Working through mutations in an antibody Fv against a Spo0A homolog

The target is the Stage 0 sporulation protein A homolog from Natranaerobius, and the sequence used here may be one domain of it. Spo0A is the response regulator that governs entry into sporulation in spore-forming bacteria. The binder is an antibody Fv, a heavy variable domain (H:) paired with a light one (L:). Residues are numbered sequentially along each chain as shown.

Target sequence: MKGRILVVDDQAGIRMLIKEVLELESHQVETVSTGEDFFNLLKQDDYDFMIVDLLLPGYAGSELLTELNKYASLSKAMVISGIGCPETREKVKKQGVADYMEKPFDLQTLKEKVQRSLEQITA
Starting design: VH: EVQLVESGGGLVQPGGSLRLSCAASGFTYDDYFSHWVRQAPGKGLEWVASIITILIRTSYADSVKGRFTISADTSKNTAYLQMNSLRAEDTAVYYCAREDFWNTETRDNLYWGQGTLVTVSS VL: DIQMTQSPSSLSASVGDRVTITCRASQSIYYGVAWYQQKPGKAPKLLIYSNSNLQSGVPSRFSGSRSGTDFTLTISSLQPEDFATYYCQQESVYRWTFGQGTKVEIK

All structures and binding effects here are computed from models; none has been tested in the laboratory.

How does the starting design sit? Its heavy chain covers a greasy stretch of target helix. H:I52 and H:L55 rest on target M16, and H:I54 and H:L55 on target L17. Nearby, H:R57 forms a salt bridge with target E20. In CDR-H3, H:F101 lies against target G13, I14 and L17, while H:W102 reaches across I14 and L17 to K103, P104 and F105. H:T104 hydrogen-bonds to target Q11. H:E105 also touches Q11, but sits near two target acids, D10 and D53. The light chain takes the other side: L:Y30 meets target R15 and T31, L:Y31 touches A12, L:V93 contacts A12 and M16, and L:Y94 contacts M16 and hydrogen-bonds to E20. This design is the first parent. Each variant below is compared with the parent of the moment.

1. Problem: Should I expect H:I54R+H:F101V+L:Y30R to boost binding? Solution: No, expect a steep predicted decline, so the parent stays. In the parent, H:I54 rests on target L17, H:F101 fills the space over G13, I14 and L17, and L:Y30 hydrogen-bonds to R15 and T31. The model can't place the variant reliably, so there are no new contacts to read. A likely contributor is the loss of greasy surface, since arginine is charged and valine is much smaller than phenylalanine. The three mutations can't be separated.

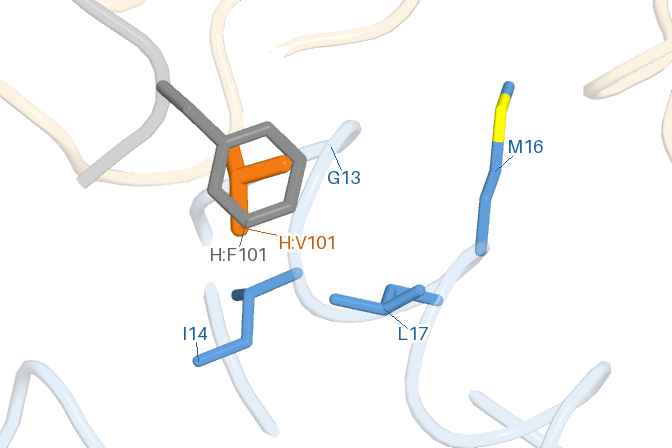
H:F101V beside target G13, I14, M16 and L17, with the old side chain in gray, the new one in orange and the target's residues in blue. These views use one predicted model apiece and draw its polar contacts as dashes; the discussion ignores those that don't recur across predictions.

2. Problem: hey, H:R57N+H:T104F: good idea or bad idea for binding? Solution: Bad idea; predicted binding drops sharply, and the parent is kept. H:R57 in CDR-H2 pairs with target E20, and H:T104 in CDR-H3 hydrogen-bonds to target Q11 through both its side chain and its backbone. No dependable placement comes back for either replacement. Asparagine is neutral, so losing the charge pairing with E20 may be part of the problem, but the share owed to H:T104F is unknown.

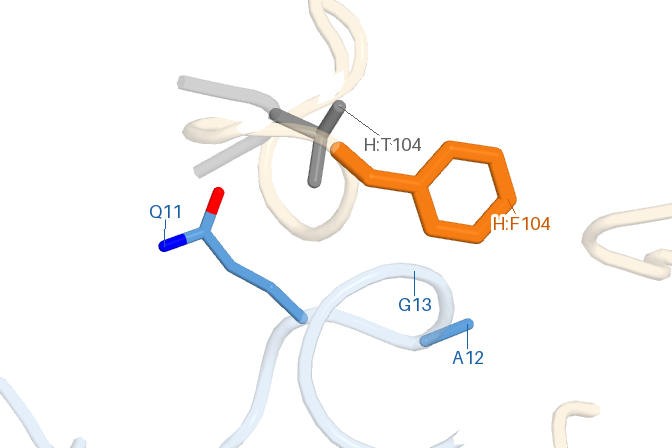
H:T104F, laid onto the earlier design's pose, near target Q11, A12 and G13.

3. Problem: Predict the direction in which H:T104S+H:E105W shifts affinity for the target. Solution: Downward; affinity is predicted to fall a long way, and the parent stands. Serine keeps a hydroxyl, yet the hydrogen bonds to target Q11 vanish and H:S104 only grazes Q11 and L55. H:W105 gives up the contact with Q11 and settles on target L55. It also removes a negative charge that sat near D10 and D53, which might have been expected to help. The lost hydrogen bonds may matter, but the contacts don't fully explain so large a fall.

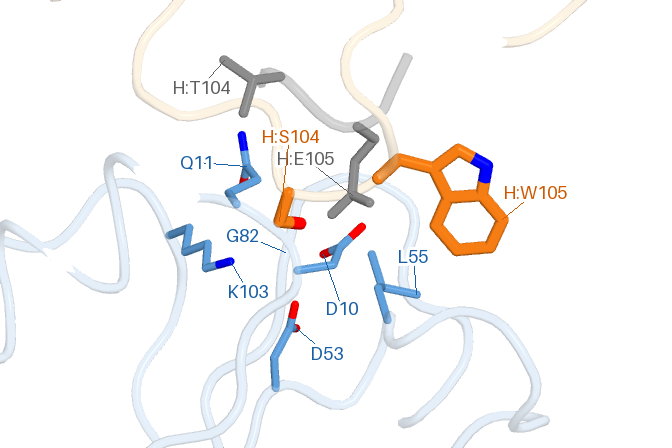
H:E105W and H:T104S near target D10, Q11, D53, L55, G82 and K103.

4. Problem: Does the H:W102F+L:Y31T+L:Y94L variant show enhanced affinity over the parent? Solution: No, diminished, by prediction; the parent remains. H:F102 still touches target L17, P104 and F105 but loses I14 and K103, plausibly because its ring is smaller than tryptophan's. L:T31 swaps a contact with A12 for a backbone hydrogen bond to R15, and L:L94 loses the hydrogen bond to E20. The whole pose shifts too. H:R107 gains a salt bridge with target D10, while H:I54 comes off L17 and H:T104 lets go of Q11. No single mutation can be blamed here.

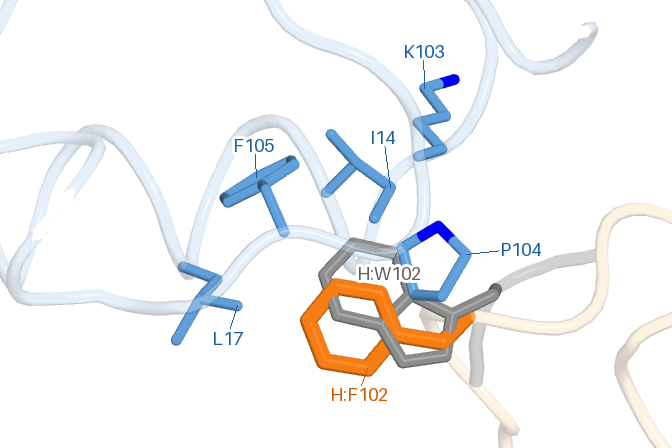
H:W102F near target I14, L17, K103, P104 and F105.

5. Problem: how does H:R57N+H:F101M+L:Y94V look for binding? Solution: Poor; predicted binding deteriorates badly, and the parent holds its place. Three anchors change at once: the salt bridge from H:R57 to target E20, the aromatic contact of H:F101 with G13, I14 and L17, and L:Y94, which touches M16 and hydrogen-bonds to E20. The modelled complex is too uncertain to show what replaces them. Neither asparagine nor valine can supply a positive charge to E20, which may weaken that corner, though the blame can't be divided.

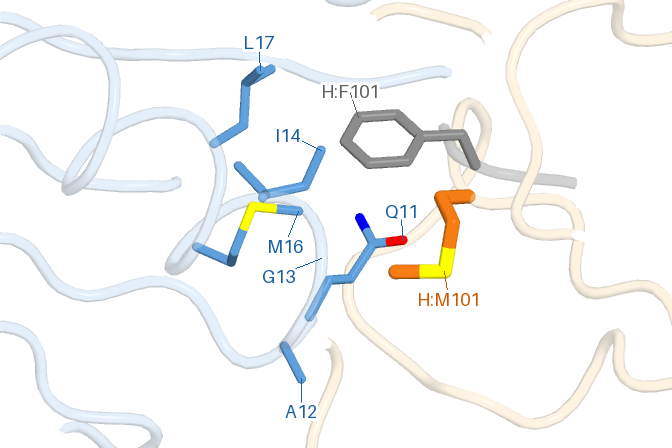
H:F101M, laid onto the earlier design's pose, near target Q11, A12, G13, I14, M16 and L17.

6. Problem: Would H:W102Y+H:E105D disrupt binding to the target? Solution: Yes, a severe disruption is predicted, and the parent carries on. H:W102 spans target I14, L17, K103, P104 and F105, while H:E105 touches Q11. Both mutations look conservative: tyrosine is still aromatic and aspartate is still acidic. Even so, the model finds no trustworthy arrangement. Tyrosine's smaller, more polar side chain may suit this largely greasy pocket less well, but the effect of H:E105D can't be told apart from it.

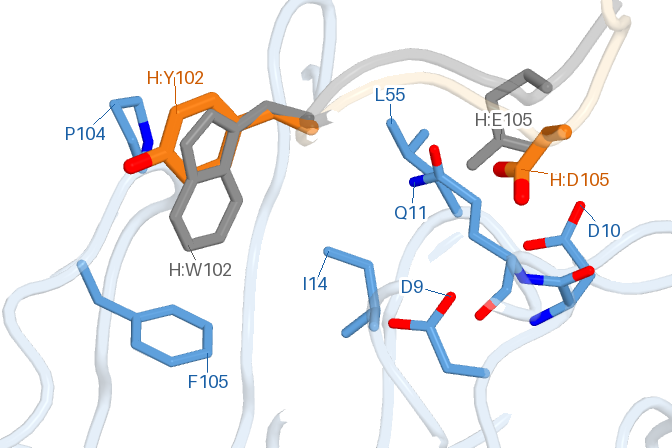
H:W102Y and H:E105D, laid onto the earlier design's pose, near target D9, D10, Q11, I14, L55, P104 and F105.

7. Problem: Should I expect H:D108N+L:Y30W+L:E91D to boost binding? Solution: Yes, a predicted boost, and all three mutations carry forward into a new parent. L:Y30 used to meet target R15 and T31; L:W30 instead lies against V32, D37 and L41, with a backbone-to-backbone hydrogen bond to S33. L:E91 had no steady partner, whereas L:D91 forms a salt bridge with R15. H:108 has no steady target contact before or after. The pose shifts, bringing H:F33 onto G13 and M16 and moving H:E105 away from D10, though H:T104 loses its hydrogen bonds to Q11. The large aromatic surface at L:30 and the new charge pair are plausible contributors, not proven ones.

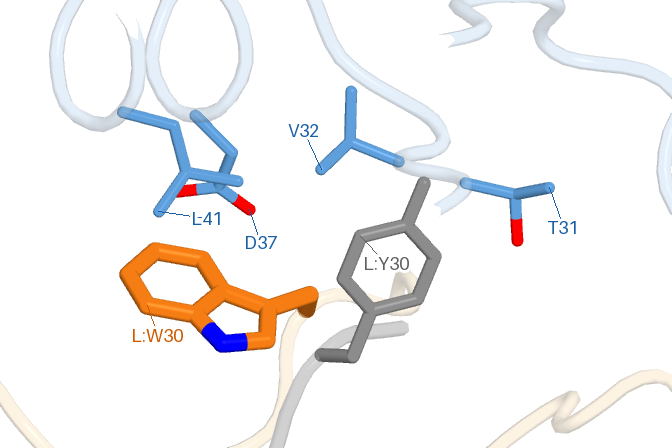
L:Y30W near target T31, V32, D37 and L41, with the old binder laid onto the new pose.

8. Problem: hey, H:R107S+L:S50D: good idea or bad idea for binding? Solution: Bad idea; predicted binding falls heavily, and the parent from the previous problem stays. In that parent, H:R107 forms a salt bridge with target D10, and L:S50 lightly touches D10, S33 and T34. The variant has no well-defined modelled pose. One mutation removes a positive charge near D10 and the other adds a negative one, so poorer charge balance is a reasonable guess. Which of the two matters more is unknown.

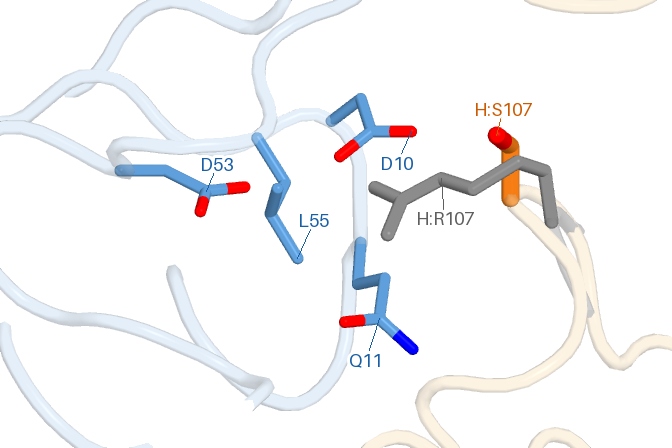
H:R107S, laid onto the earlier design's pose, near target D10, Q11, D53 and L55.

9. Problem: Predict the direction in which L:Y94L shifts affinity for the target. Solution: Downward; affinity is predicted to drop, and the parent is unchanged. This mutation stands alone, so the result belongs to it. L:Y94 lies against target K19 and hydrogen-bonds to E20. L:L94 only brushes M16 and E20, and leucine's side chain can't hydrogen-bond, which probably accounts for some of the loss. Elsewhere H:I54 comes off L17 and H:I52 off M16, while H:L55 gains V21 and H:R107 gains D9 and Q11.

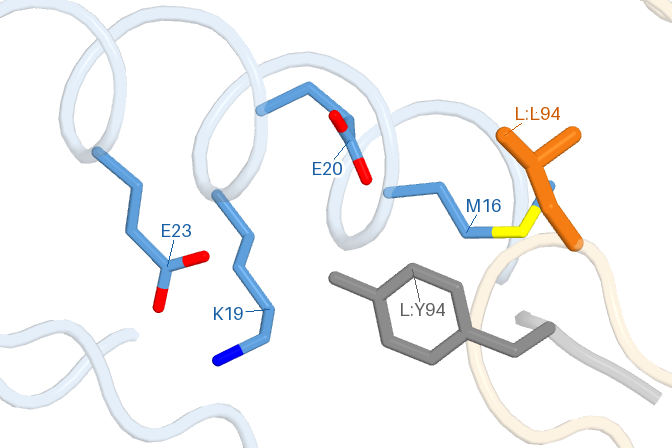
L:Y94L near target M16, K19, E20 and E23.

10. Problem: Does the L:Y49Q+L:S50T variant show enhanced affinity over the parent? Solution: No, it is predicted to be much diminished, so neither mutation is kept. Locally the change looks harmless. L:Y49 barely reaches target D10, and L:Q49 barely reaches A12, while L:T50 even gains a hydrogen bond to R15. The losses appear at a distance: H:I52 leaves M16 and L17, and H:Y29 leaves P104. Losing that greasy contact may outweigh the new polar one, but why these light-chain mutations would cause it isn't clear from the contacts.

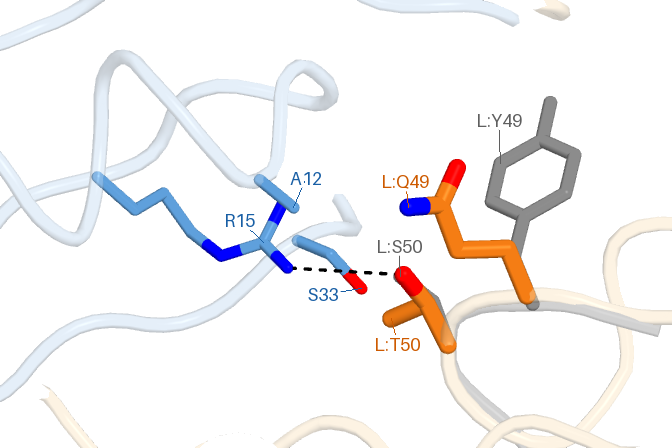
L:S50T and L:Y49Q near target A12, R15 and S33, with the old binder laid onto the new pose.

11. Problem: how does L:D91Y look for binding? Solution: Poor; predicted binding deteriorates greatly, and the parent keeps L:D91. Again a single mutation is tested. L:D91 holds target R15 in a salt bridge; L:Y91 rests on M16 instead. Tyrosine carries no negative charge to pair with R15, which is the likeliest reason. L:Y31 picks up contacts with M16 and K19, but H:I52 and H:I54 lose theirs with M16 and L17.

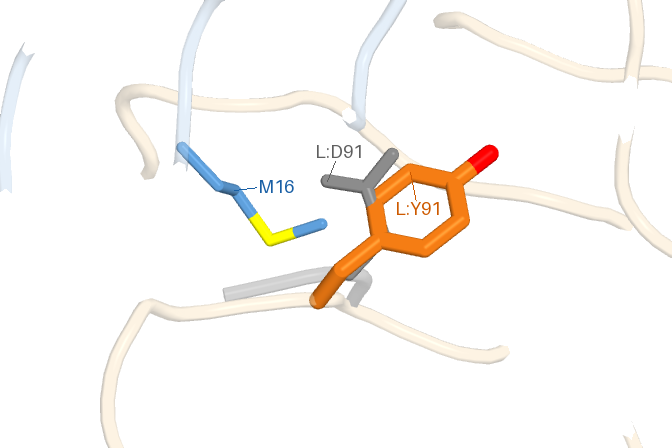
L:D91Y near target M16, with the old binder laid onto the new pose.

12. Problem: Would L:G32A disrupt binding to the target? Solution: No, it is predicted to enhance binding, and L:A32 joins the parent. The backbone hydrogen bond from this CDR-L1 position to target S33 is the same before and after. What changes is next door: L:Y31 now lies on R15 and hydrogen-bonds to T31, and L:Y49 reaches P57. The benefit may come through these neighbors, since the added methyl group makes no listed target contact of its own.

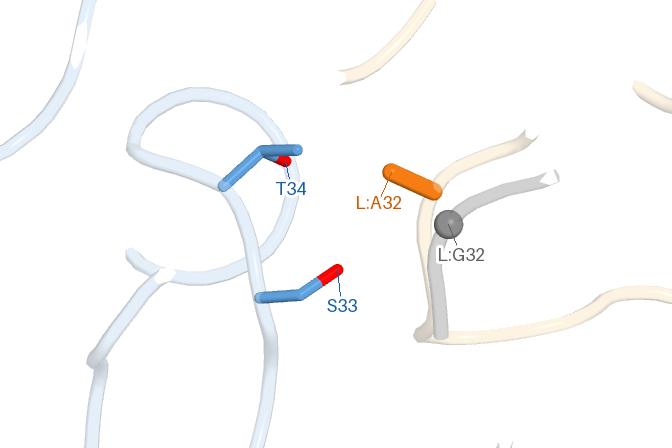
L:G32A near target S33 and T34.

13. Problem: Should I expect H:I52L+L:Y31S to boost binding? Solution: Yes, a boost is predicted, and both mutations enter the new parent. On paper this is surprising. H:L52 keeps target M16 and L17 but gives up G13, and L:S31 merely skims R15 and S33 where L:Y31 had a hydrogen bond to T31. H:F101 also loses L17, while H:L55 gains V21. Leucine is as greasy as isoleucine, which fits the retained helix contacts, but the contacts don't explain the improvement.

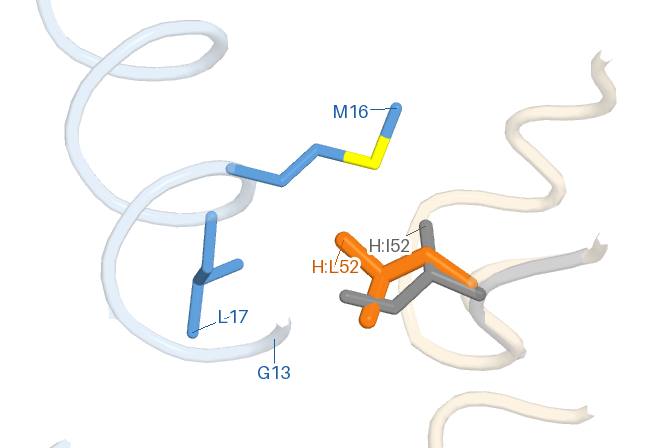
H:I52L near target G13, M16 and L17.

14. Problem: hey, L:D91N: good idea or bad idea for binding? Solution: Bad idea; predicted binding drops steeply, and the parent is retained. Asparagine is almost the same size as aspartate but carries no charge. The salt bridge with target R15 disappears along with the backbone hydrogen bond to it, leaving L:N91 faintly touching A12 and R15. H:L55 also loses V21. With only one mutation made, the missing negative charge is the natural suspect.

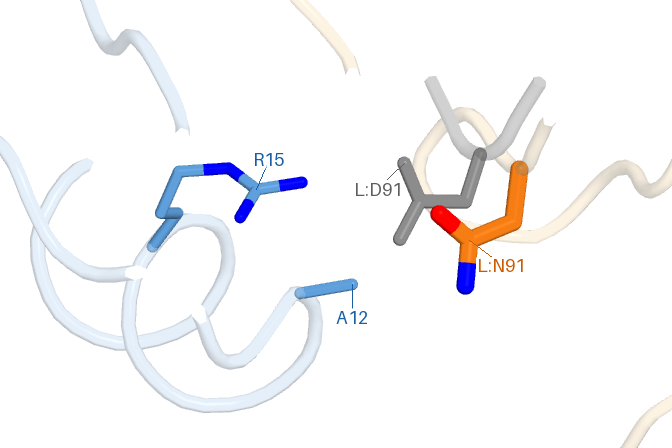
L:D91N near target A12 and R15.

15. Problem: Predict the direction in which H:S59A+H:F101I shifts affinity for the target. Solution: Downward; a large predicted drop leaves the parent in place. H:I101 still touches target G13 and I14 and even adds a backbone hydrogen bond to Q11. H:S59 had only a faint contact with M16, and H:A59 has none that lasts. Around them, H:E99 loses its contacts with Q11 and A12, and H:L55 loses V21. Isoleucine lacks the aromatic ring of phenylalanine, which may matter here, but the pair isn't separated.

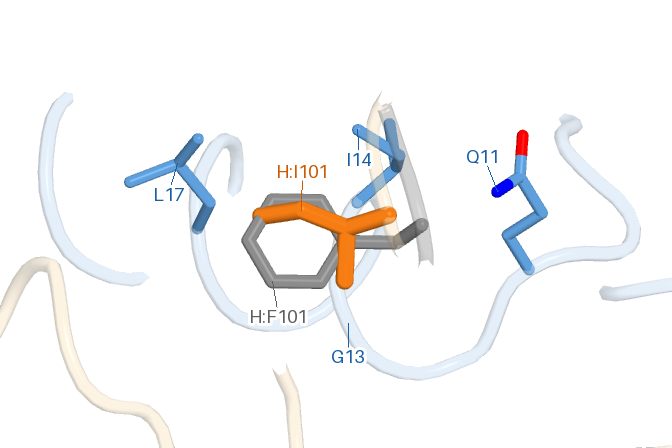
H:F101I near target Q11, G13, I14 and L17.

The overall best is therefore the parent that came out of problem 13. It carries H:I52L+H:D108N+L:Y30W+L:Y31S+L:G32A+L:E91D and is predicted to bind far better than the starting design.

Final design: VH: EVQLVESGGGLVQPGGSLRLSCAASGFTYDDYFSHWVRQAPGKGLEWVASILTILIRTSYADSVKGRFTISADTSKNTAYLQMNSLRAEDTAVYYCAREDFWNTETRNNLYWGQGTLVTVSS VL: DIQMTQSPSSLSASVGDRVTITCRASQSIWSAVAWYQQKPGKAPKLLIYSNSNLQSGVPSRFSGSRSGTDFTLTISSLQPEDFATYYCQQDSVYRWTFGQGTKVEIK

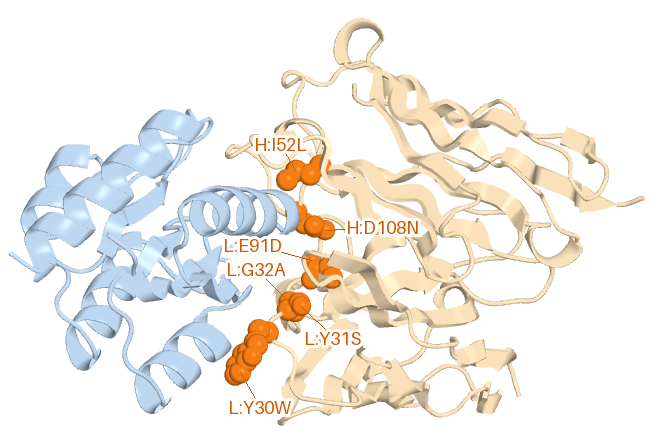
The whole final complex, target in pale blue and binder in pale orange, with the side chains that differ from the start as orange spheres.

What does this target want from a binder? The predictions favor a greasy heavy-chain surface over target M16 and L17, supplied by H:L52, H:I54 and H:L55, with H:R57 placing a positive charge beside E20. They favor large aromatics in CDR-H3: H:F101 against G13 and I14, and H:W102 across I14, L17, K103, P104 and F105. Every smaller replacement tried at those two positions sat in a losing variant, though always with other mutations. H:R107 and H:E105 also look worth keeping, on similarly shared evidence.

On the light chain, the clearest lesson is L:D91. Both single mutations that removed its negative charge, and with it the salt bridge to R15, were predicted to cost a great deal. L:Y94 is next: leucine alone weakened predicted binding, so a side chain that can both touch the helix and hydrogen-bond to E20 is preferred. L:W30 offers broad aromatic contact with V32, D37 and L41, but it arrived in a group, so its own share is unsettled. L:A32 helped by itself. L:31 tolerates serine in the best design, although threonine appeared in a losing group.

What should be avoided? The predictions warn against neutral residues at L:91 and leucine at L:94. With less certainty, they also disfavor asparagine at H:57, shrinking H:F101 or H:W102, and changing L:Y49 and L:S50 together.